The target is the GTP-dependent dephospho-CoA kinase of a Candidatus Bathyarchaeota archaeon.

Target sequence: MSLKATEETRRIVKKPLGILLRGESEIRSFLKGFNGPLITVGDIVSESLVQMGFEPRLCIVDGKTMRKPIIVAECLKSGRRIFLLTNPPGTISKDSWNVVREAVSSPNSTIIVDGEEDLLTLVAVQSAPEGSLVLYGQPGEGVVAIRVDESSRKMVSEILGTMTSNV

Starting binder sequence: QEEEEEEEREREFFFRLRFLFIYAYRKNPKLRKNRKMRKLYKRFMKNRNPSSYRSLIEEFIRLLNEVNDEERRRRRRQ

Folding the sequences together gives this model.
């Protein structure tokens, strides 16, 4: 049961779904002392966090940015498991739920997405353990951090409720 | 027509992944030290048939994950 974004879905996710962090200093301050699972969605966010010395539990990156091999090389370094996922633009594919759940449960993993990974932020919030942080890029503004808790999962459930089912 | 568009998108995806895995292999000495990975890389570099990129990439990923799992097990035995 794949989900497709509607106009309402796109309007809601245009706004930051969590705390907006501007620049490396704010990101480091926000993550100071954090020891839970860290999940990054997007090539730039994933590369930035790894280059800052963090080890994300899960990086979700898309196939369109494979022209920047330094990002992939960092996400393919020793010790990380690699998963492939097809996720057409504007959708959350049926397979994404199982793949993300398995990847976040594994020792440090990377999912490489054929399609778009943006909406998989929603899957990550629903799939990651409570206390996790999900970080994604807000184009032109910075990095948004979502704490996984009952409140954020409820918000995401409501967003998912605005999407339509694929036949 | 929709099936043809999906096949073209998939082909382009695996074509792009080809360059990224070549780069990763060349940058990671641990991959080059593994005999199975070296053999796979040679097959990968000789292959000019786009229809087989998917299976070669999938095999590369399975072997990479196996190498990483084996390395993790060795560290724990120490």
């Amino acid at each position: 049961m794949s989900l497709k974004a509607t106009e309402e879905t796109r309007r809601i996710v245009k706004k930051p779904l969590g705390i907006l962090l501007r620049g490396e200093s704010e990101i480091r301050s926000f993550l100071k002392g954090f020891n839970g699972p860290l999940i990054t969605v997007g090539d730039i966010v994933s590369e930035s966090l790894v280059q800052m010395g963090f080890e994300p539990r899960l990086c979700i990156v898309d196939g369109k940015t494979m022209r920047k091999p330094i990002i992939v090389a960092e996400c393919l370094k020793s010790g990380r498991r690699i998963f492939l996922l097809t996720n057409p633009p504007g959708t959350i594919s049926k397979d994404s739920w199982n793949v993300v759940r398995e990847a976040v449960s594994s020792p440090n993993s990377t999912i490489i997405v054929d399609g778009e990974e943006d909406l998989l932020t929603l899957v990550a919030v629903q799939s990651a353990p409570e206390g996790s942080l999900v970080l994604y890029g807000q184009p032109g503004e910075g990095v948004v951090a979502i704490r996984v808790d009952e409140s954020s999962r409820k918000m995401v459930s409501e967003i998912l409720g605005t999407m339509t089912s694929n036949v | 027509q929709e099936e043809e568009e999906e096949e073209e998108r998939e082909r382009e995806f695996f074509f792009r992944l080809r360059f990224l895995f070549i780069y990763a292999y060349r940058k990671n000495p641990k991959l080059r030290k593994n005999r199975k990975m070296r053999k796979l890389y040679k097959r990968f570099m000789k292959n000019r048939n786009p229809s087989s990129y998917r299976s070669l990439i999938e095999e590369f990923i399975r072997l990479l994950n196996e190498v990483n799992d084996e390395e993790r097990r060795r560290r724990r035995r120490q």

Every structure and binding effect described here is a computer prediction, and none has been measured.

What happens when the binder takes Y23H and N68T together? Y23, in its first helix, rests against the target's P69 and A73, while N68, in its fourth, touches target G79 and hydrogen-bonds to the backbone of R80. The variant ranks better and becomes the incumbent, the design to beat, so both replacements carry forward. H23 only grazes P69, while T68 keeps the hydrogen bond and lies against both G79 and R80. Threonine's methyl group may improve the fit to this loop, but neither replacement can be credited alone.

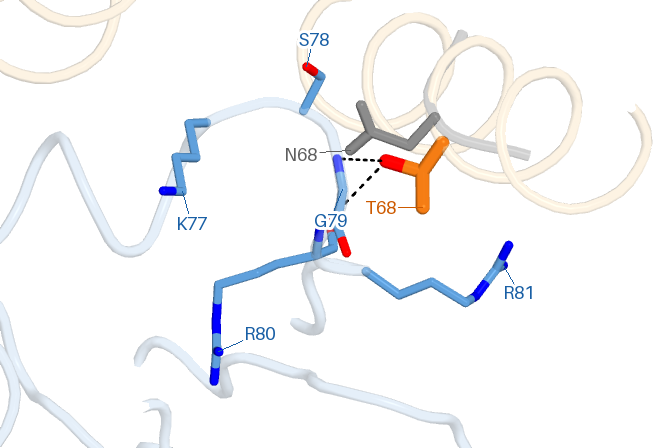
N68T beside target residues K77 to R81, with the old side chain gray, the new one orange and the target blue. Throughout, dashed lines are the polar contacts of just the one model drawn; some don't hold up in repeat predictions, and the text doesn't count them.

How does the binder respond to A24S with N28T? A24, in the first helix, brushes target L76, and N28, in the following loop, lightly touches target K77 and S78. The ranking is essentially unchanged, and the incumbent stays. S24 skims V72 and A73, T28 settles against L76, and binder R9 forms a salt bridge with target D114, with no net predicted benefit.

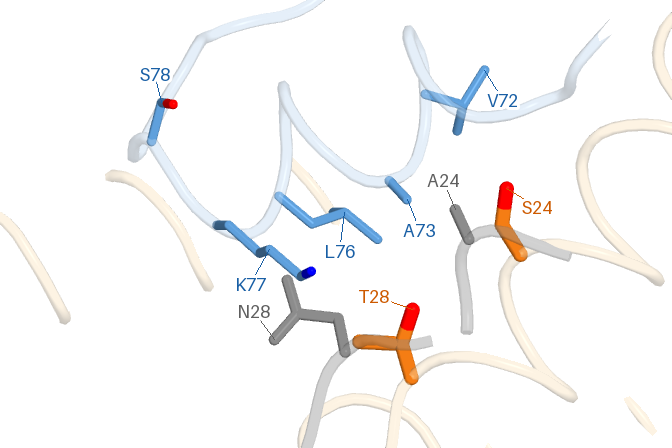
A24S and N28T with target V72, A73, L76, K77 and S78.

What does a hydroxyl do in F13Y? The binder's F13, in the first helix, lies against target strand residues I112, V113 and D114. This variant is a far better predicted binder and takes over as the incumbent. Y13 hydrogen-bonds to the backbones of D62 and V113 and rests against K64 and D114. Elsewhere, binder R9 pairs with target D114, L20 reaches target L76, and F21 meets target I112. Tyrosine probably suits this spot because it keeps a ring for packing while adding a polar tip that can engage exposed backbone.

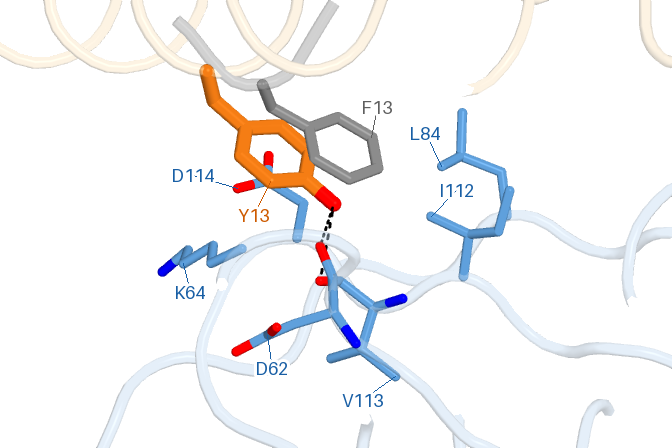
F13Y with target D62, K64, L84, I112, V113 and D114.

Does I57V matter, given that I57, in the binder's fourth helix, has no lasting contact with the target? The variant ranks far worse. V57 stays clear of the target too, while binder K27 loses target I70 and binder I61 gains target L84. These changes do not explain so large a drop, though the missing methyl group might help hold the binder's helices together.

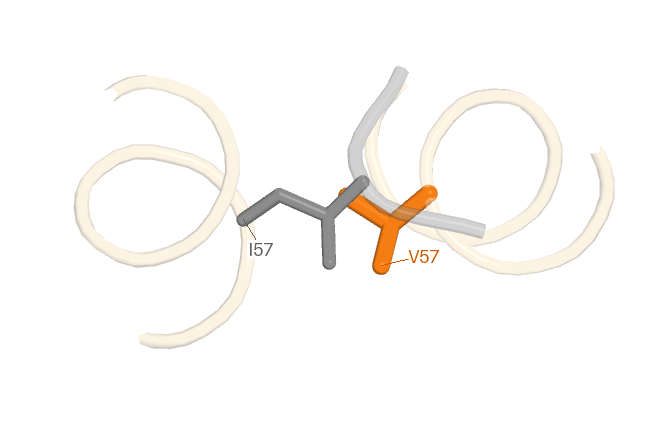
I57V, with no target residue near enough to be drawn.

What about the same trim one turn along, I61V, where the binder's isoleucine leans on target strand residue I82? The result is a poorer predicted binder. V61 touches both I82 and L84, but binder Y13 gives up K64 and its hydrogen bonds to D62 and V113, bonding to the backbone of I112 instead. The smaller side chain may seat the binder differently, at a cost to the tyrosine.

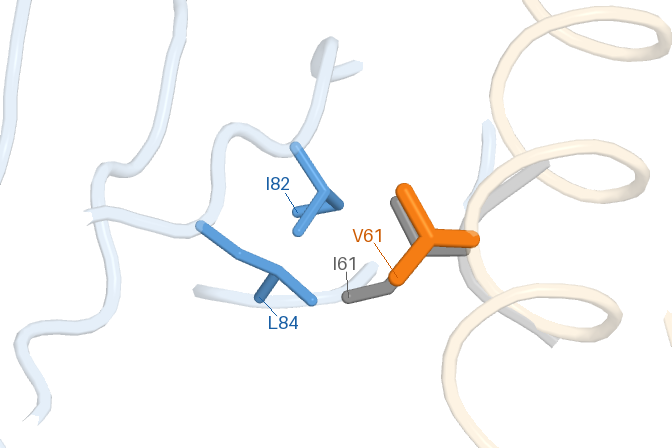
I61V with target I82 and L84.

How do N28T and K30A fare together? In the incumbent, N28 lies against target K77, and K30, in the second helix, against target S78. The pair ranks worse. T28 only brushes K77 and A30 loses touch with the target; binder K27 also leaves I70, and binder R72 drops its hydrogen bond to S106. Thinner coverage of the target's K77–S78 loop is a plausible cause, though the two replacements cannot be separated.

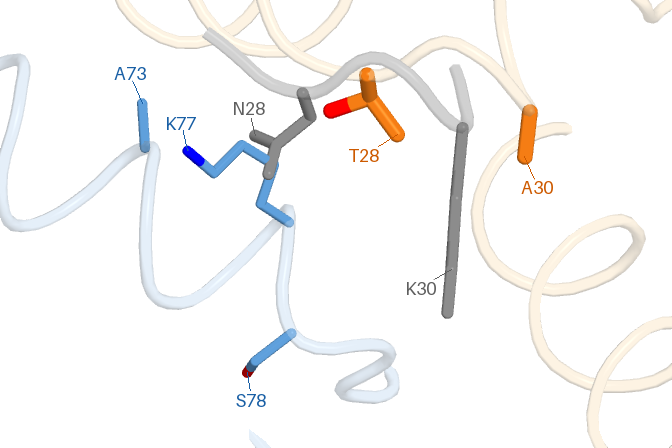
N28T and K30A with target A73, K77 and S78.

What follows from Y13H, which puts another polar ring where the binder's tyrosine bonds to target D62 and V113 and touches K64 and D114? The variant is a far poorer predicted binder. H13 keeps only the D114 contact, and binder K27, N28 and L64 lose target I70, K77 and I82, respectively. Histidine can form hydrogen bonds, but it is probably too short to reach the tyrosine's partners.

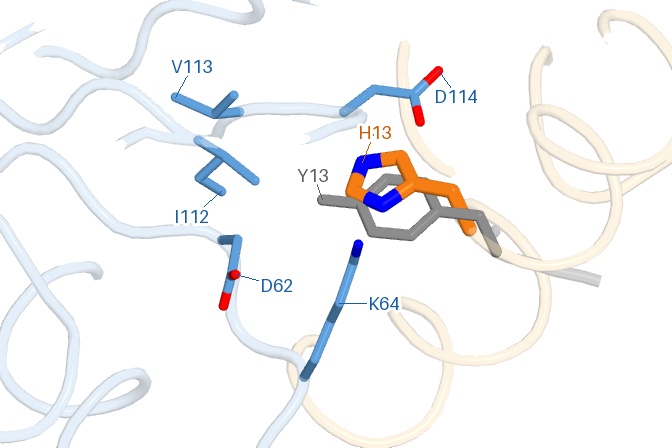
Y13H with target D62, K64, I112, V113 and D114.

What is the effect of L17V, where a leucine in the binder's first helix presses against target I112? It ranks far worse than the incumbent. V17 scarcely reaches I112, and binder Y13 moves toward that residue, abandoning K64 and its bonds to D62 and V113. Leucine's length seems to fill this hydrophobic spot and keep the tyrosine in place. Valine is also generally less favorable in a helix.

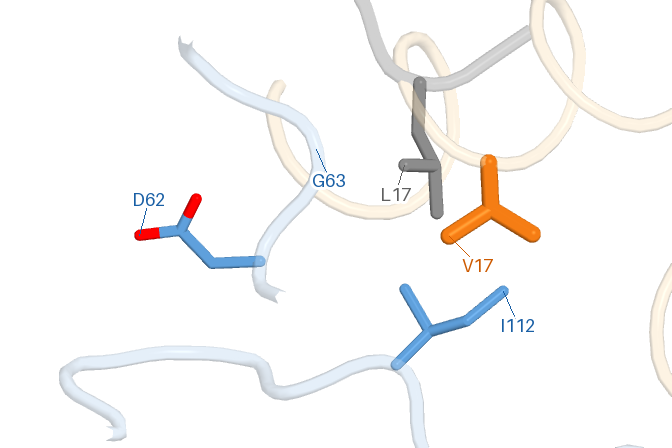
L17V with target D62, G63 and I112.

And if L17V comes with N28T, altering the binder's contacts with both target I112 and K77? Again the outcome is a far poorer predicted binder. V17 hardly meets I112, T28 falls away from the target, the binder sits differently, and Y13 rearranges as before. L17V alone is enough for a large loss, so this says little about N28T beyond its failure to compensate.

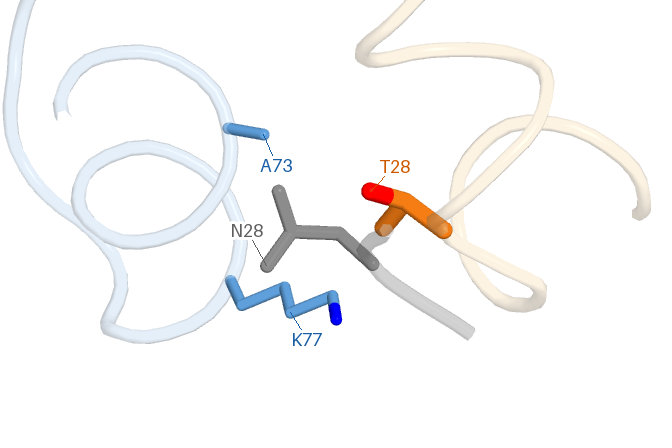
N28T with target A73 and K77.

Where does Y13F with L64S lead? The binder's Y13 holds the backbones of target D62 and V113, and its L64, in the fourth helix, rests on target I82. The combination ranks far worse. F13 returns to I112, V113 and D114 without the hydrogen bonds, and S64 only skims I82. Binder R16 picks up target D62 and K64, evidently without making up the difference. The earlier F13Y variant suggests that losing the hydroxyl is costly, leaving the share due to L64S uncertain.

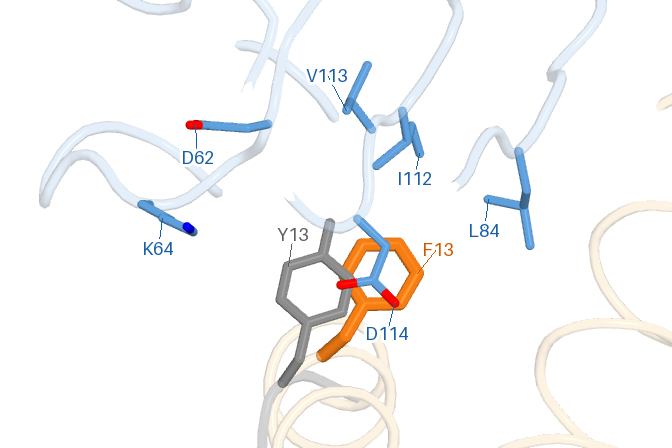
Y13F with target D62, K64, L84, I112, V113 and D114.

How does L20M compare, with a flexible side chain replacing the first-helix leucine that nestles among target M66, V72 and L76? A far poorer predicted binder results. M20 keeps V72 and L76 and adds G63 and I112, but loses M66. Binder F21 meanwhile loses target I112, and Y13 loses target K64. Methionine may crowd its neighbors, which suggests that leucine's branched shape matters as well as its hydrophobicity.

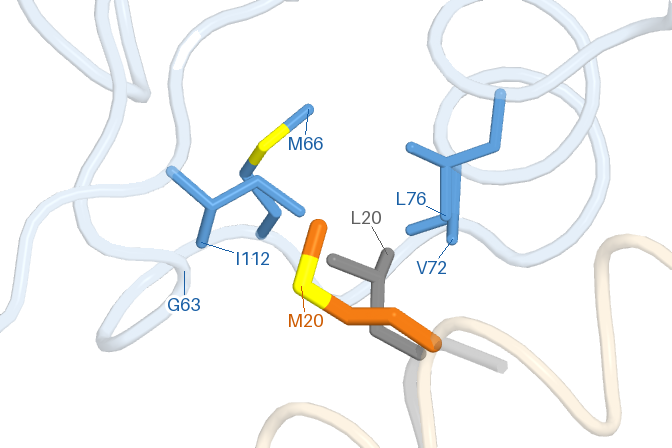
L20M with target G63, M66, V72, L76 and I112.

What comes of pairing L17F with R72Q? The binder's L17 contacts target I112, and its R72, in the fourth helix, hydrogen-bonds to target S106 and the backbones of G79, P107 and N108. This variant ranks far worse. F17 still meets I112, but Q72 merely brushes G79, and binder Y13 loses its bonds to D62 and V113. Glutamine probably lacks the reach and the hydrogen-bond donors to span both target loops, and the bulkier F17 may displace the tyrosine. Either could account for the drop.

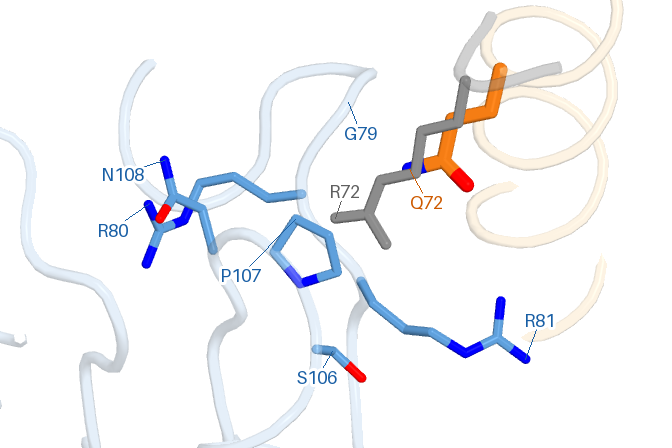
R72Q with target G79, R80, R81, S106, P107 and N108.

What about Y13R with L31H? Binder Y13 sits beside the target's acidic D114 while bonding to D62 and V113, and binder L31, in the second helix, grazes target L76 and S78. Together they make a far poorer predicted binder. R13 forms a salt bridge with D114 but lacks the backbone bonds, and H31 makes no lasting contact. The binder moves: R54 gains D114, R9 loses it, and F14 and L17 come away from target L84 and I112. New charge pairs apparently do not repay the lost fit, though L31H may contribute.

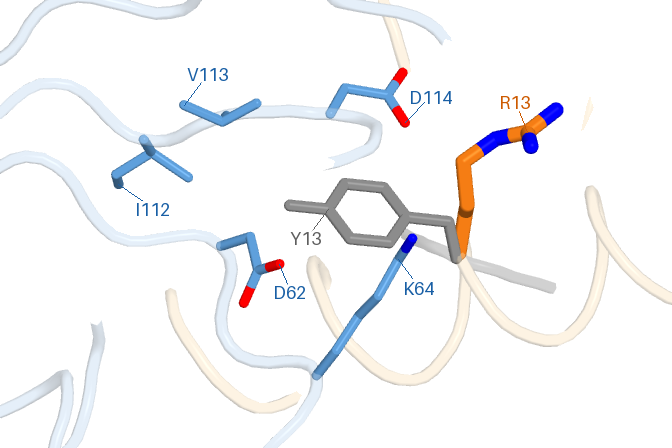
Y13R with target D62, K64, I112, V113 and D114.

How do N28H and V67L affect the design? The binder's N28 lies against target K77, and its V67, in the fourth helix, just reaches target S78. The variant ranks far worse. H28 hydrogen-bonds to the backbone of A73 and touches A73, E74 and K77, while L67 stays off the target. Binder Y13 again trades its D62 and V113 bonds for one to I112. A local gain may thus disturb a more valuable contact elsewhere, but which replacement is responsible is unknown.

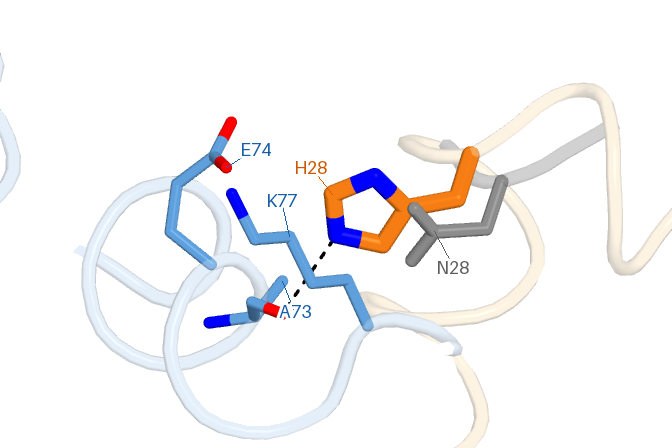
N28H with target A73, E74 and K77.

What happens with L20K and R72M? Binder L20 occupies the patch of target M66, V72 and L76, and binder R72 links the target loops around G79 and P107. This is a poorer predicted binder. K20 only skims G63, M66, P69 and V72, and M72 touches G79 without hydrogen bonds. The binder shifts, with F21 and A24 leaving target L76 for V72. A charge on a hydrophobic patch and a side chain unable to donate hydrogen bonds are both plausible causes.

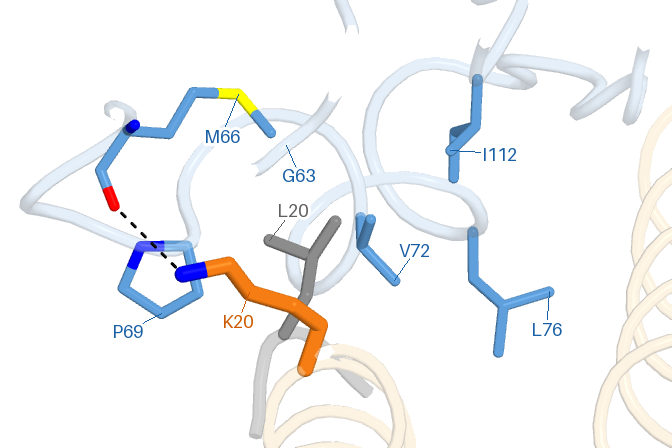
L20K with target G63, M66, P69, V72, L76 and I112.

The best design overall carries F13Y, Y23H and N68T. It ranks far better than the start, and its interface is predicted with confidence.

Final binder sequence: QEEEEEEEREREYFFRLRFLFIHAYRKNPKLRKNRKMRKLYKRFMKNRNPSSYRSLIEEFIRLLNEVTDEERRRRRRQ

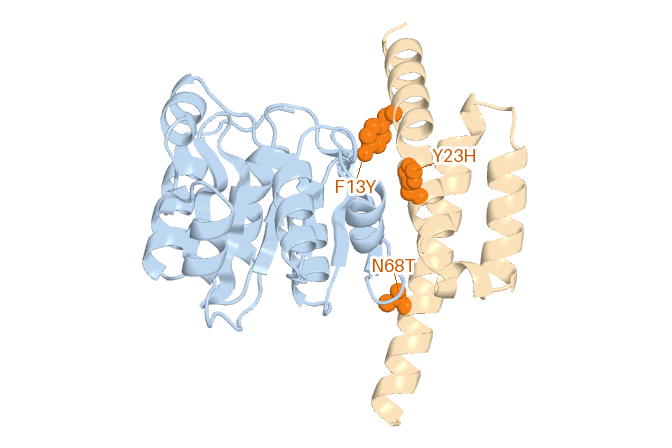
The final complex, with the target pale blue, the binder pale orange and the side chains that differ from the start as orange spheres.

For this target, the predictions favor a hydrophobic center flanked by hydrogen bonds to backbone. In the binder's first helix, the clearest preference is tyrosine at 13, reaching target D62 and V113. Leucine is favored at 17, against target I112, and at 20, against M66, V72 and L76. Binder F14 and F21 extend this packing, and R9 pairs with target D114.

In the fourth helix, the predictions favor isoleucine at 61, against target I82, and at 57, despite its lack of a steady contact. The favored design also has L64 on target I82, D69 paired with target R81, and N65, T68 and R72 bonding to target backbone, though none of these is varied alone.

The predictions argue against shortening 17, 57 or 61 to valine, putting methionine at 20, or exchanging Y13 for phenylalanine or histidine. They also give little reason to chase new contacts that disturb the tyrosine's hold on the target backbone.